The target is the DUF7793 domain-containing protein from Candidatus Amesbacteria.

Target sequence: MPNQVFLGEDGFIHNIVQGDQDATAAQYIHDQTVKLASQLSVSNRPIKILSDLTDIGKVDSNARRIASNIIQETEVNKVAIFGGNRLMRHMVNLVIKATGKTDRVRYFDAFDQAISWLKS

Starting binder sequence: NDEEEELFEFFREFFLDLIKDGNLDEAERLADAIEEILDEEKDKNKDDDDDDDEDLIDALRDFERDMRRRLQRLRRRQ

The predicted pose of the binder on its target:
């Protein structure tokens, strides 16, 4: 599986999104993220997610719909997203702005900016 | 290209879903977000001679205008 989802030593859920994304690949990320989010919730820890799109490939429409649902379906404290190309940045920002989630979900140019925001 | 066409399809699908669900304020925010992207792309393209970017910007502007026209019509409903 090219996608990786894990709880890091930093306390953040890490999503490393690699290659072309179809419904199966996106559902895997969603299911693993929800599982880890539940573990944090039981421990009364904030749910903070770091999504790395550096090596992301093409994303089909089903994968796009599944990815947008994860933010809406979980009690997420913060989601930081970085990497990807210019078109991916625009797509992600469109979803964030339309859903009104600009306080909880943000796109960053670089890893360090994303980490700094998650710690704030 | 194929990535640009995917962005248009995503935008259209997302907007139509918002309208279908009656989420007119969210649909307006989507149109606003596209306007912000158009403004950002103008700044990056003023020294760039890539004509593919100009076609994308024009297509997004047309979509944004069509979306605002449609929202205006829907908001006039009784």
């Amino acid at each position: 599986m090219p996608n990786q989802v894990f709880l890091g030593e930093d306390g953040f859920i890490h999503n490393i999104v690699q290659g072309d994304q179809d419904a199966t690949a996106a559902q895997y990320i969603h299911d693993q993220t929800v599982k880890l989010a539940s573990q944090l919730s039981v421990s009364n820890r904030p749910i903070k997610i770091l999504s790395d799109l550096t090596d992301i490939g093409k994303v089909d429409s089903n994968a796009r719909r599944i990815a947008s649902n994860i933010i809406q379906e979980t009690e997420v404290n913060k989601v930081a997203i970085f990497g990807g190309n210019r078109l991916m940045r625009h797509m992600v920002n469109l979803v964030i702005k339309a859903t009104g989630k600009t306080d909880r979900v943000r796109y960053f140019d670089a890893f360090d900016q994303a980490i700094s925001w998650l710690k704030s | 290209n194929d990535e640009e066409e995917e962005l248009f399809e995503f935008f259209r699908e997302f907007f139509l879903d918002l309208i279908k669900d009656g989420n007119l304020d969210e649909a307006e925010r989507l149109a606003d977000a596209i306007e912000e992207i158009l403004d950002e792309e103008k700044d990056k393209n003023k020294d760039d001679d890539d004509d593919d970017d100009e076609d994308l910007i024009d297509a997004l502007r047309d979509f944004e205008r069509d979306m605002r026209r449609r929202l205006q019509r829907l908001r006039r409903r009784q």

All structures here are computer models, and every binding outcome is predicted from them, not measured.

The first design changes the binder's Phe10 to His and Phe14 to Leu. Both sit in helix 1, where Phe10 rests against the target's Arg64, Met91 and Val95, and Phe14 against Val95 and Ala98. The pair ranks worse, so the starting sequence remains the working design. The binder can no longer be placed with confidence. This greasy patch may need the large, nonpolar rings, though neither mutation can be blamed alone.

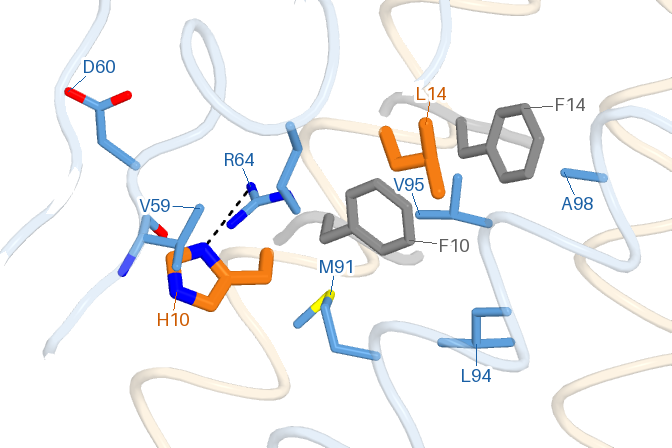
Phe10 to His and Phe14 to Leu near the target's Arg64, Met91, Val95 and Ala98, with old side chains gray, new ones orange and target residues blue. Throughout, dashed lines are the polar contacts of just the one model drawn; the text goes by what most predictions agree on, which may be fewer bonds.

Also in helix 1, Leu7, which contacts the target's His90 and Met91, is changed to Phe. This design is expected to be a much stronger binder and becomes the working design. The ring keeps those partners and reaches the target's Leu87 and Leu94, while the binder's Phe11 gains contact with Met91 and Val95, and its Leu56 with Leu87. The larger side chain probably covers hydrophobic surface that leucine left open.

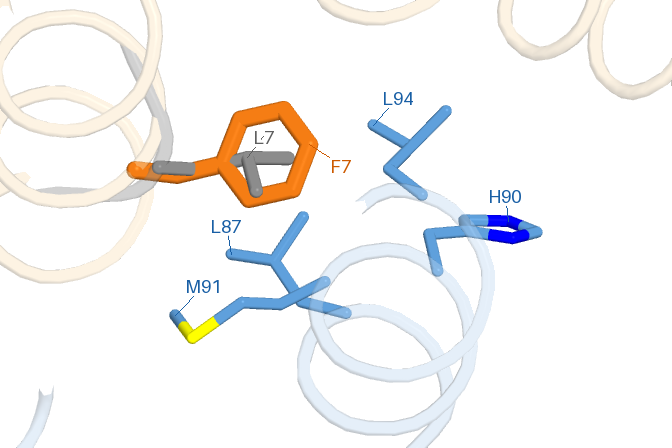
Leu7 to Phe, with the target's Leu87, His90, Met91 and Leu94.

In helix 2, Glu40 to Trp replaces an acid that only grazes the target's Arg89. The mutation is disfavored by the calculation and is dropped. Tryptophan lies against Arg89 and His90, but the binder's Phe10 loses the target's Val95. The added bulk may shift the binder, and it removes a negative charge suited to this basic region.

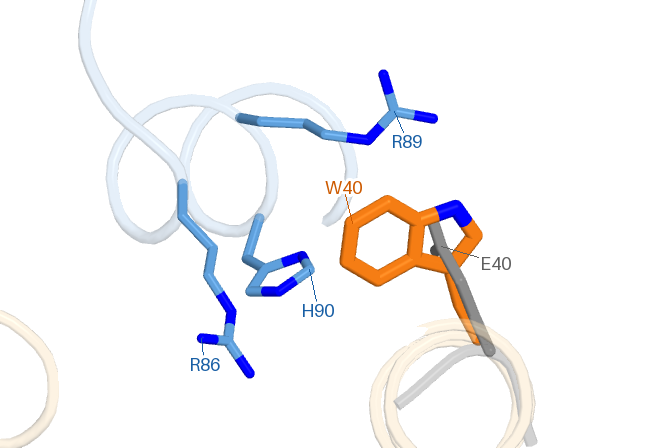
Glu40 to Trp, with the target's Arg86, Arg89 and His90.

Phe10, now resting on the target's Arg64 and Val95, is changed to Asp. This is predicted to be very harmful, and Phe10 stays. No reliable binding pose emerges. Aspartate might in principle pair with the arginine, but a short, charged group is probably a poor substitute for a ring on nonpolar surface.

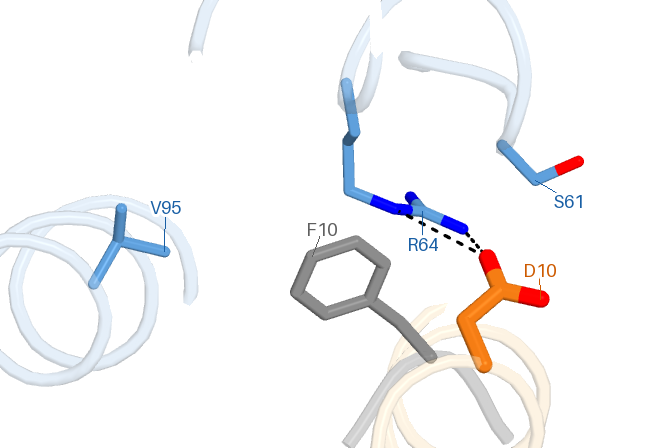
Phe10 to Asp, with the target's Ser61, Arg64 and Val95.

Glu26 to Ala shortens a helix 2 residue that brushes the target's Ala98 and Thr99. The design ranks better and takes over as the working design. Alanine keeps only a light touch on Ala98, so new contacts do not explain the gain. It may help to remove a charge that has no partner here, and alanine also suits helices.

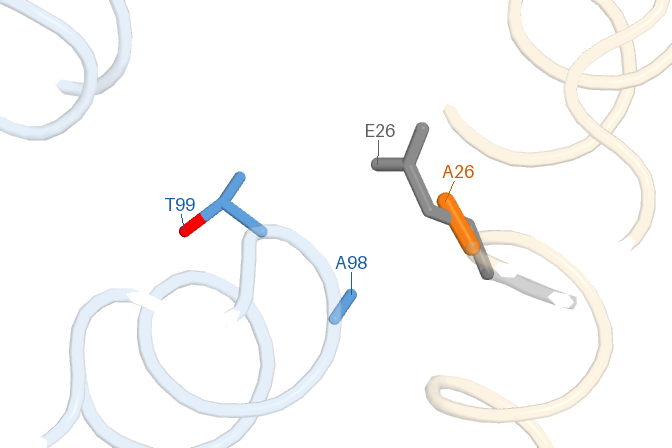
Glu26 to Ala, with the target's Ala98 and Thr99.

The next design combines Phe11 to Val in helix 1 with Lys44 to His in helix 2. Phe11 lies on the target's Met91, Leu94 and Val95, while Lys44 sits near the likewise positive Arg89. The modelled interaction gets stronger, and both mutations enter the working design.

Val11 only skims Leu94, and His44 has no lasting target contact. The binder's Phe10 now reaches Met91 and Leu94, and its Glu13 hydrogen-bonds to the target's Ser61, although contacts with the target's Leu87 and Arg64 are lost elsewhere. More room for Phe10 and less charge repulsion are both plausible reasons, and this design cannot separate them.

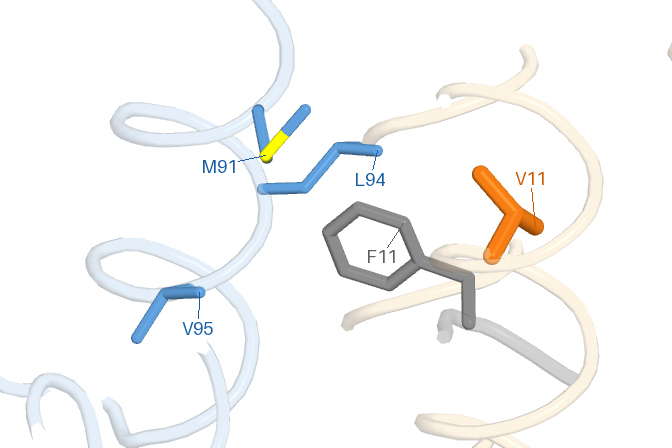
Phe11 to Val, with the target's Met91, Leu94 and Val95.

Leu60, a helix 3 residue with no regular target contact, is changed to Phe. The design ranks far worse and is set aside. The ring finds no partner on the target either, yet the binder loses the bond from Glu13 to Ser61 and a salt bridge from its Asp53 to the target's Arg86. The larger residue may disturb how the binder's own helices fit together.

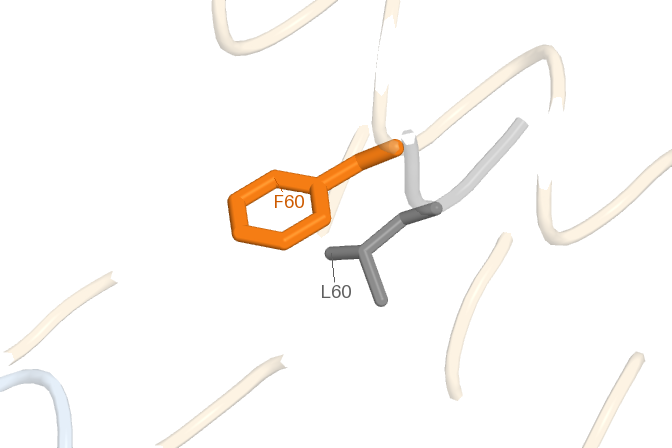
Leu60 to Phe, with no target residue near enough to be drawn.

In the same helix, Leu56 to Ala trims a side chain that lightly touches the target's Leu87. This is expected to be a much weaker binder, so leucine is retained. Alanine makes no stable contact, and the binder's Glu40, Glu41 and Asp53 lose their polar links to the target's Arg89, His90 and Arg86, respectively. Leu56 probably supports the arrangement that holds these acids in place.

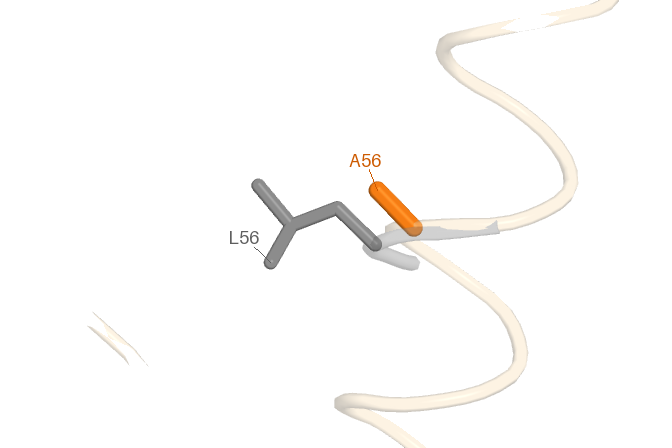
Leu56 to Ala, with the old binder laid onto the new pose and no target residue near enough to be drawn.

Phe14 to Leu is now paired with Ile34 to Phe in helix 2. Phe14 covers the target's Val95 and Ala98, and Ile34 sits against Leu94. The calculation disfavors the pair, and neither is kept. Leu14 holds Val95 but gives up Ala98, while Phe34, despite its size, hardly reaches Leu94. The binder's Asp53 also loses its salt bridge. Poorer hydrophobic fit is a likely cause, from either mutation or both.

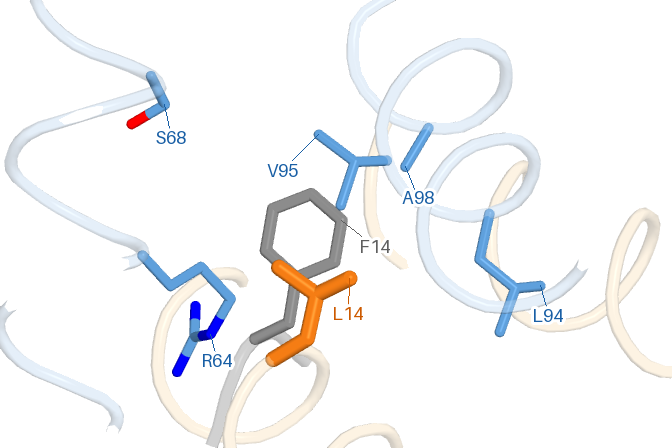
Phe14 to Leu, with the target's Arg64, Ser68, Leu94, Val95 and Ala98.

Arg69 to Ala alters a helix 3 residue that does not engage the target. The mutation is predicted to be harmless but brings no gain, so the working design is unchanged. Alanine makes no contact either, as fits a position outside the interface.

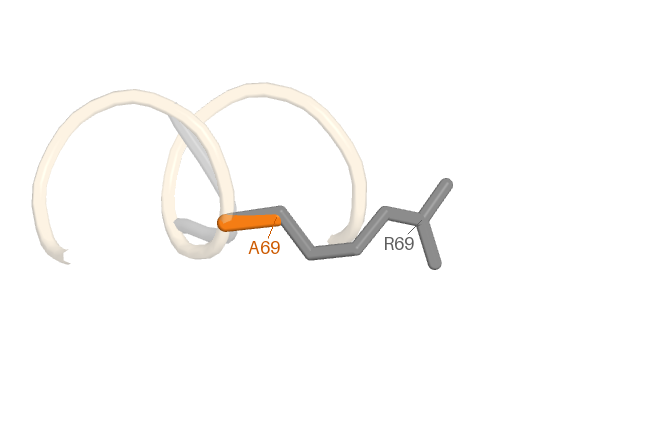
Arg69 to Ala, with no target residue near enough to be drawn.

Two helix 2 mutations follow, Arg29 to His and Ala33 to Lys. Arg29 leans on the target's Ala98 and hydrogen-bonds to its backbone, and Ala33 lies against Lys97. The modelled interaction gets weaker, and both are discarded. His29 contacts Lys97 and lacks the backbone bond. Lys33 touches the target's Asn93, Leu94 and Lys97, while the binder's Glu36 loses its salt bridge to Lys97. The lost bonds, or a positive charge crowded against another, could account for the result.

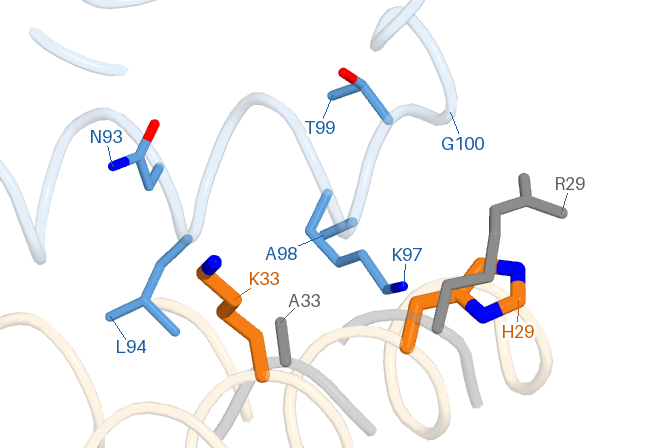
Arg29 to His and Ala33 to Lys, with the target's Asn93, Leu94, Lys97 and Ala98.

Glu35, in helix 2 but without a persistent target contact, is changed to Gln. The design ranks about the same and is not adopted. Glutamine also stays clear of the target, which suggests that this charge matters little.

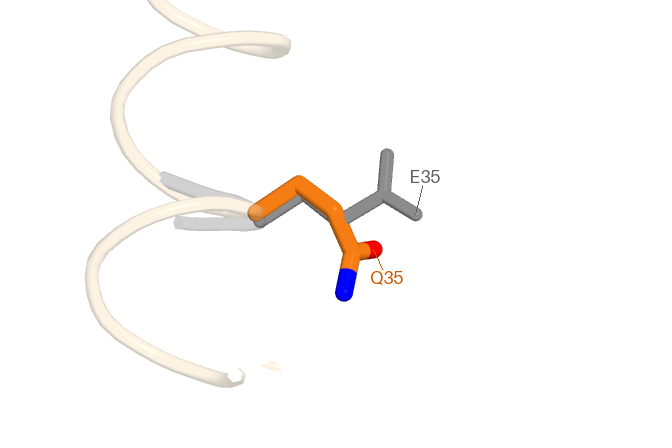
Glu35 to Gln, with no target residue near enough to be drawn.

Near the start of helix 1, Glu4 to Val comes with Glu6 to Ala. Glu4 grazes the target's Leu87, and Glu6 grazes Lys58, Val59 and Arg64. Together they are predicted to be neutral, and the working design stands. Val4 still brushes Leu87, and Ala6 brushes Arg64. Such marginal contacts probably contribute little with either set of side chains.

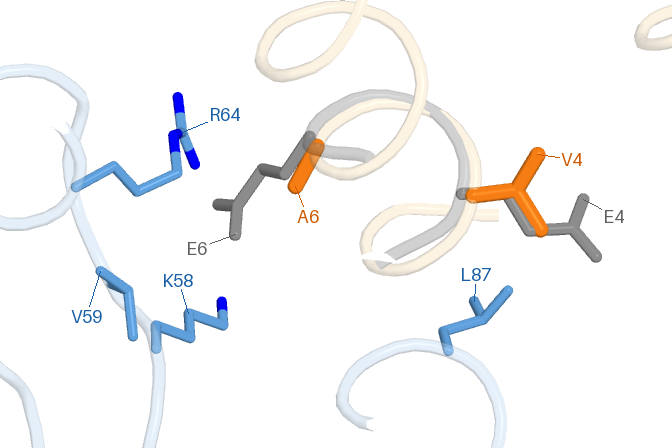
Glu4 to Val and Glu6 to Ala, with the target's Lys58, Val59, Arg64 and Leu87.

Glu6 to Ala is then combined with Phe14 to Leu, changing that same marginal acid and the ring over the target's Val95 and Ala98. The modelled interaction is essentially unchanged, and the pair is not carried forward. Ala6 just reaches the target's Met91, and Leu14 settles against Arg64 and Val95. Leucine thus seems tolerable at position 14, which points to His10 and Phe34 as the likelier problems in the earlier pairs, without proving it.

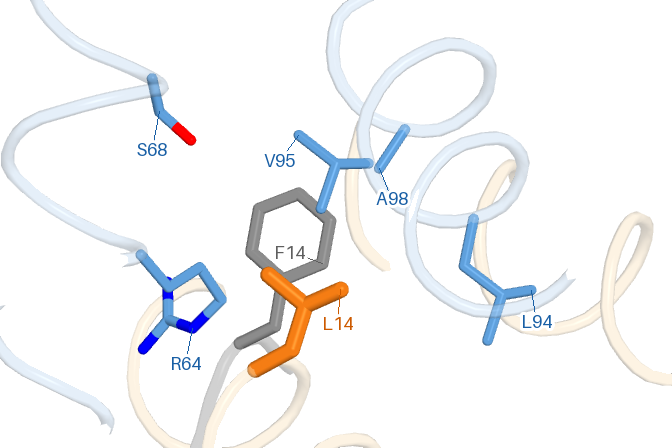
Phe14 to Leu, with the target's Arg64, Ser68, Leu94, Val95 and Ala98.

Ala33, beside the target's Lys97, is changed to Tyr on its own. The design ranks worse, so alanine stays. Tyrosine hydrogen-bonds to the target's Asn93 and lies against Asn93, Leu94 and Lys97. However, the binder's Glu36 and Asp17 lose their salt bridges to the target's Lys97 and Arg65. As with lysine here, a large side chain appears to displace more than it adds.

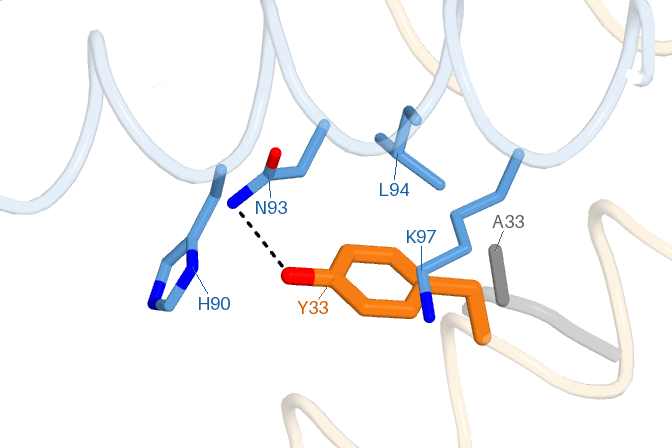
Ala33 to Tyr, with the target's His90, Asn93, Leu94 and Lys97.

Another design joins Glu4 to Asp with Ala26 to Ile. The old residues make only glancing contact, with the target's Leu87 and Ala98, respectively. The pair is predicted to be harmful and is left out. Asp4 loses touch with the target, and Ile26 presses against Ala98 and Thr99, while the binder's Ile37 comes off the target's His90 and Leu94. Bulk at position 26 may tilt helix 2 away, though Asp4 could also contribute.

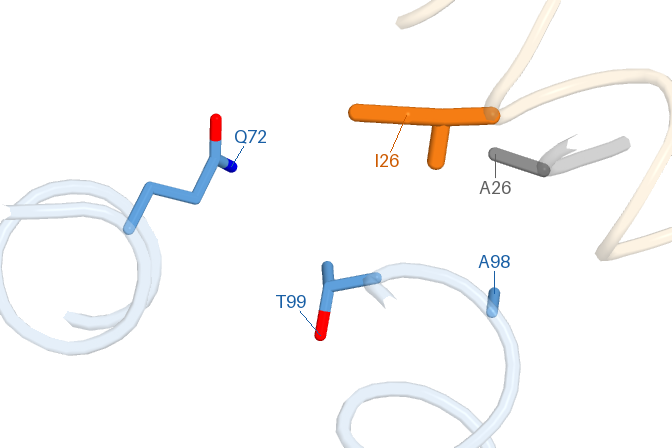
Ala26 to Ile, with the target's Gln72, Ala98 and Thr99.

The best design overall carries Leu7 to Phe, Phe11 to Val, Glu26 to Ala and Lys44 to His. It has a confidently modelled interface and ranks far better than the start.

Final binder sequence: NDEEEEFFEFVREFFLDLIKDGNLDAAERLADAIEEILDEEKDHNKDDDDDDDEDLIDALRDFERDMRRRLQRLRRRQ

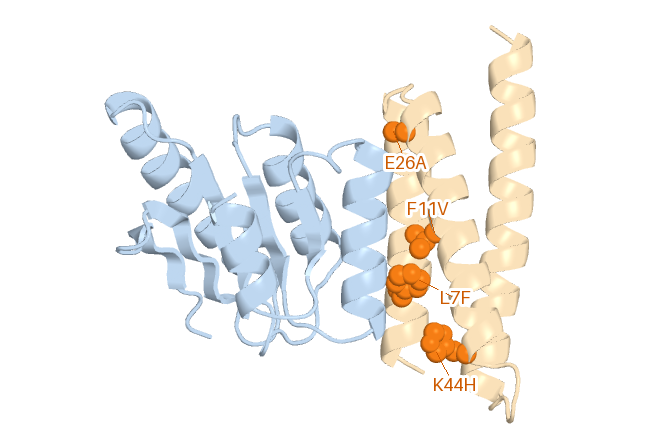
The final complex, with the target pale blue, the binder pale orange and side chains that differ from the start as orange spheres.

The predictions favor a binder that covers the target's hydrophobic strip of Leu87, Met91, Leu94, Val95 and Ala98. On the binder, this calls for aromatic rings at positions 7 and 10, a sizeable nonpolar residue at 14, and aliphatic support from Leu30, Ile34 and Ile37. Around that strip, the best model pairs binder acids with target bases: Glu13 and Asp17 with Arg65, Glu36 with Lys97, Glu40 with Arg89, and Glu41 and Asp53 with Arg86. The binder's Arg29 adds a hydrogen bond to the backbone of Ala98.

The calculations also favor small side chains at binder positions 26 and 33, and Val11 together with His44, while positions 4, 6, 35 and 69 show some tolerance. They argue against an acid at position 10, bulk at 33 or 40, and replacing the helix 3 leucines at 56 and 60, which seem to matter despite having little or no contact with the target.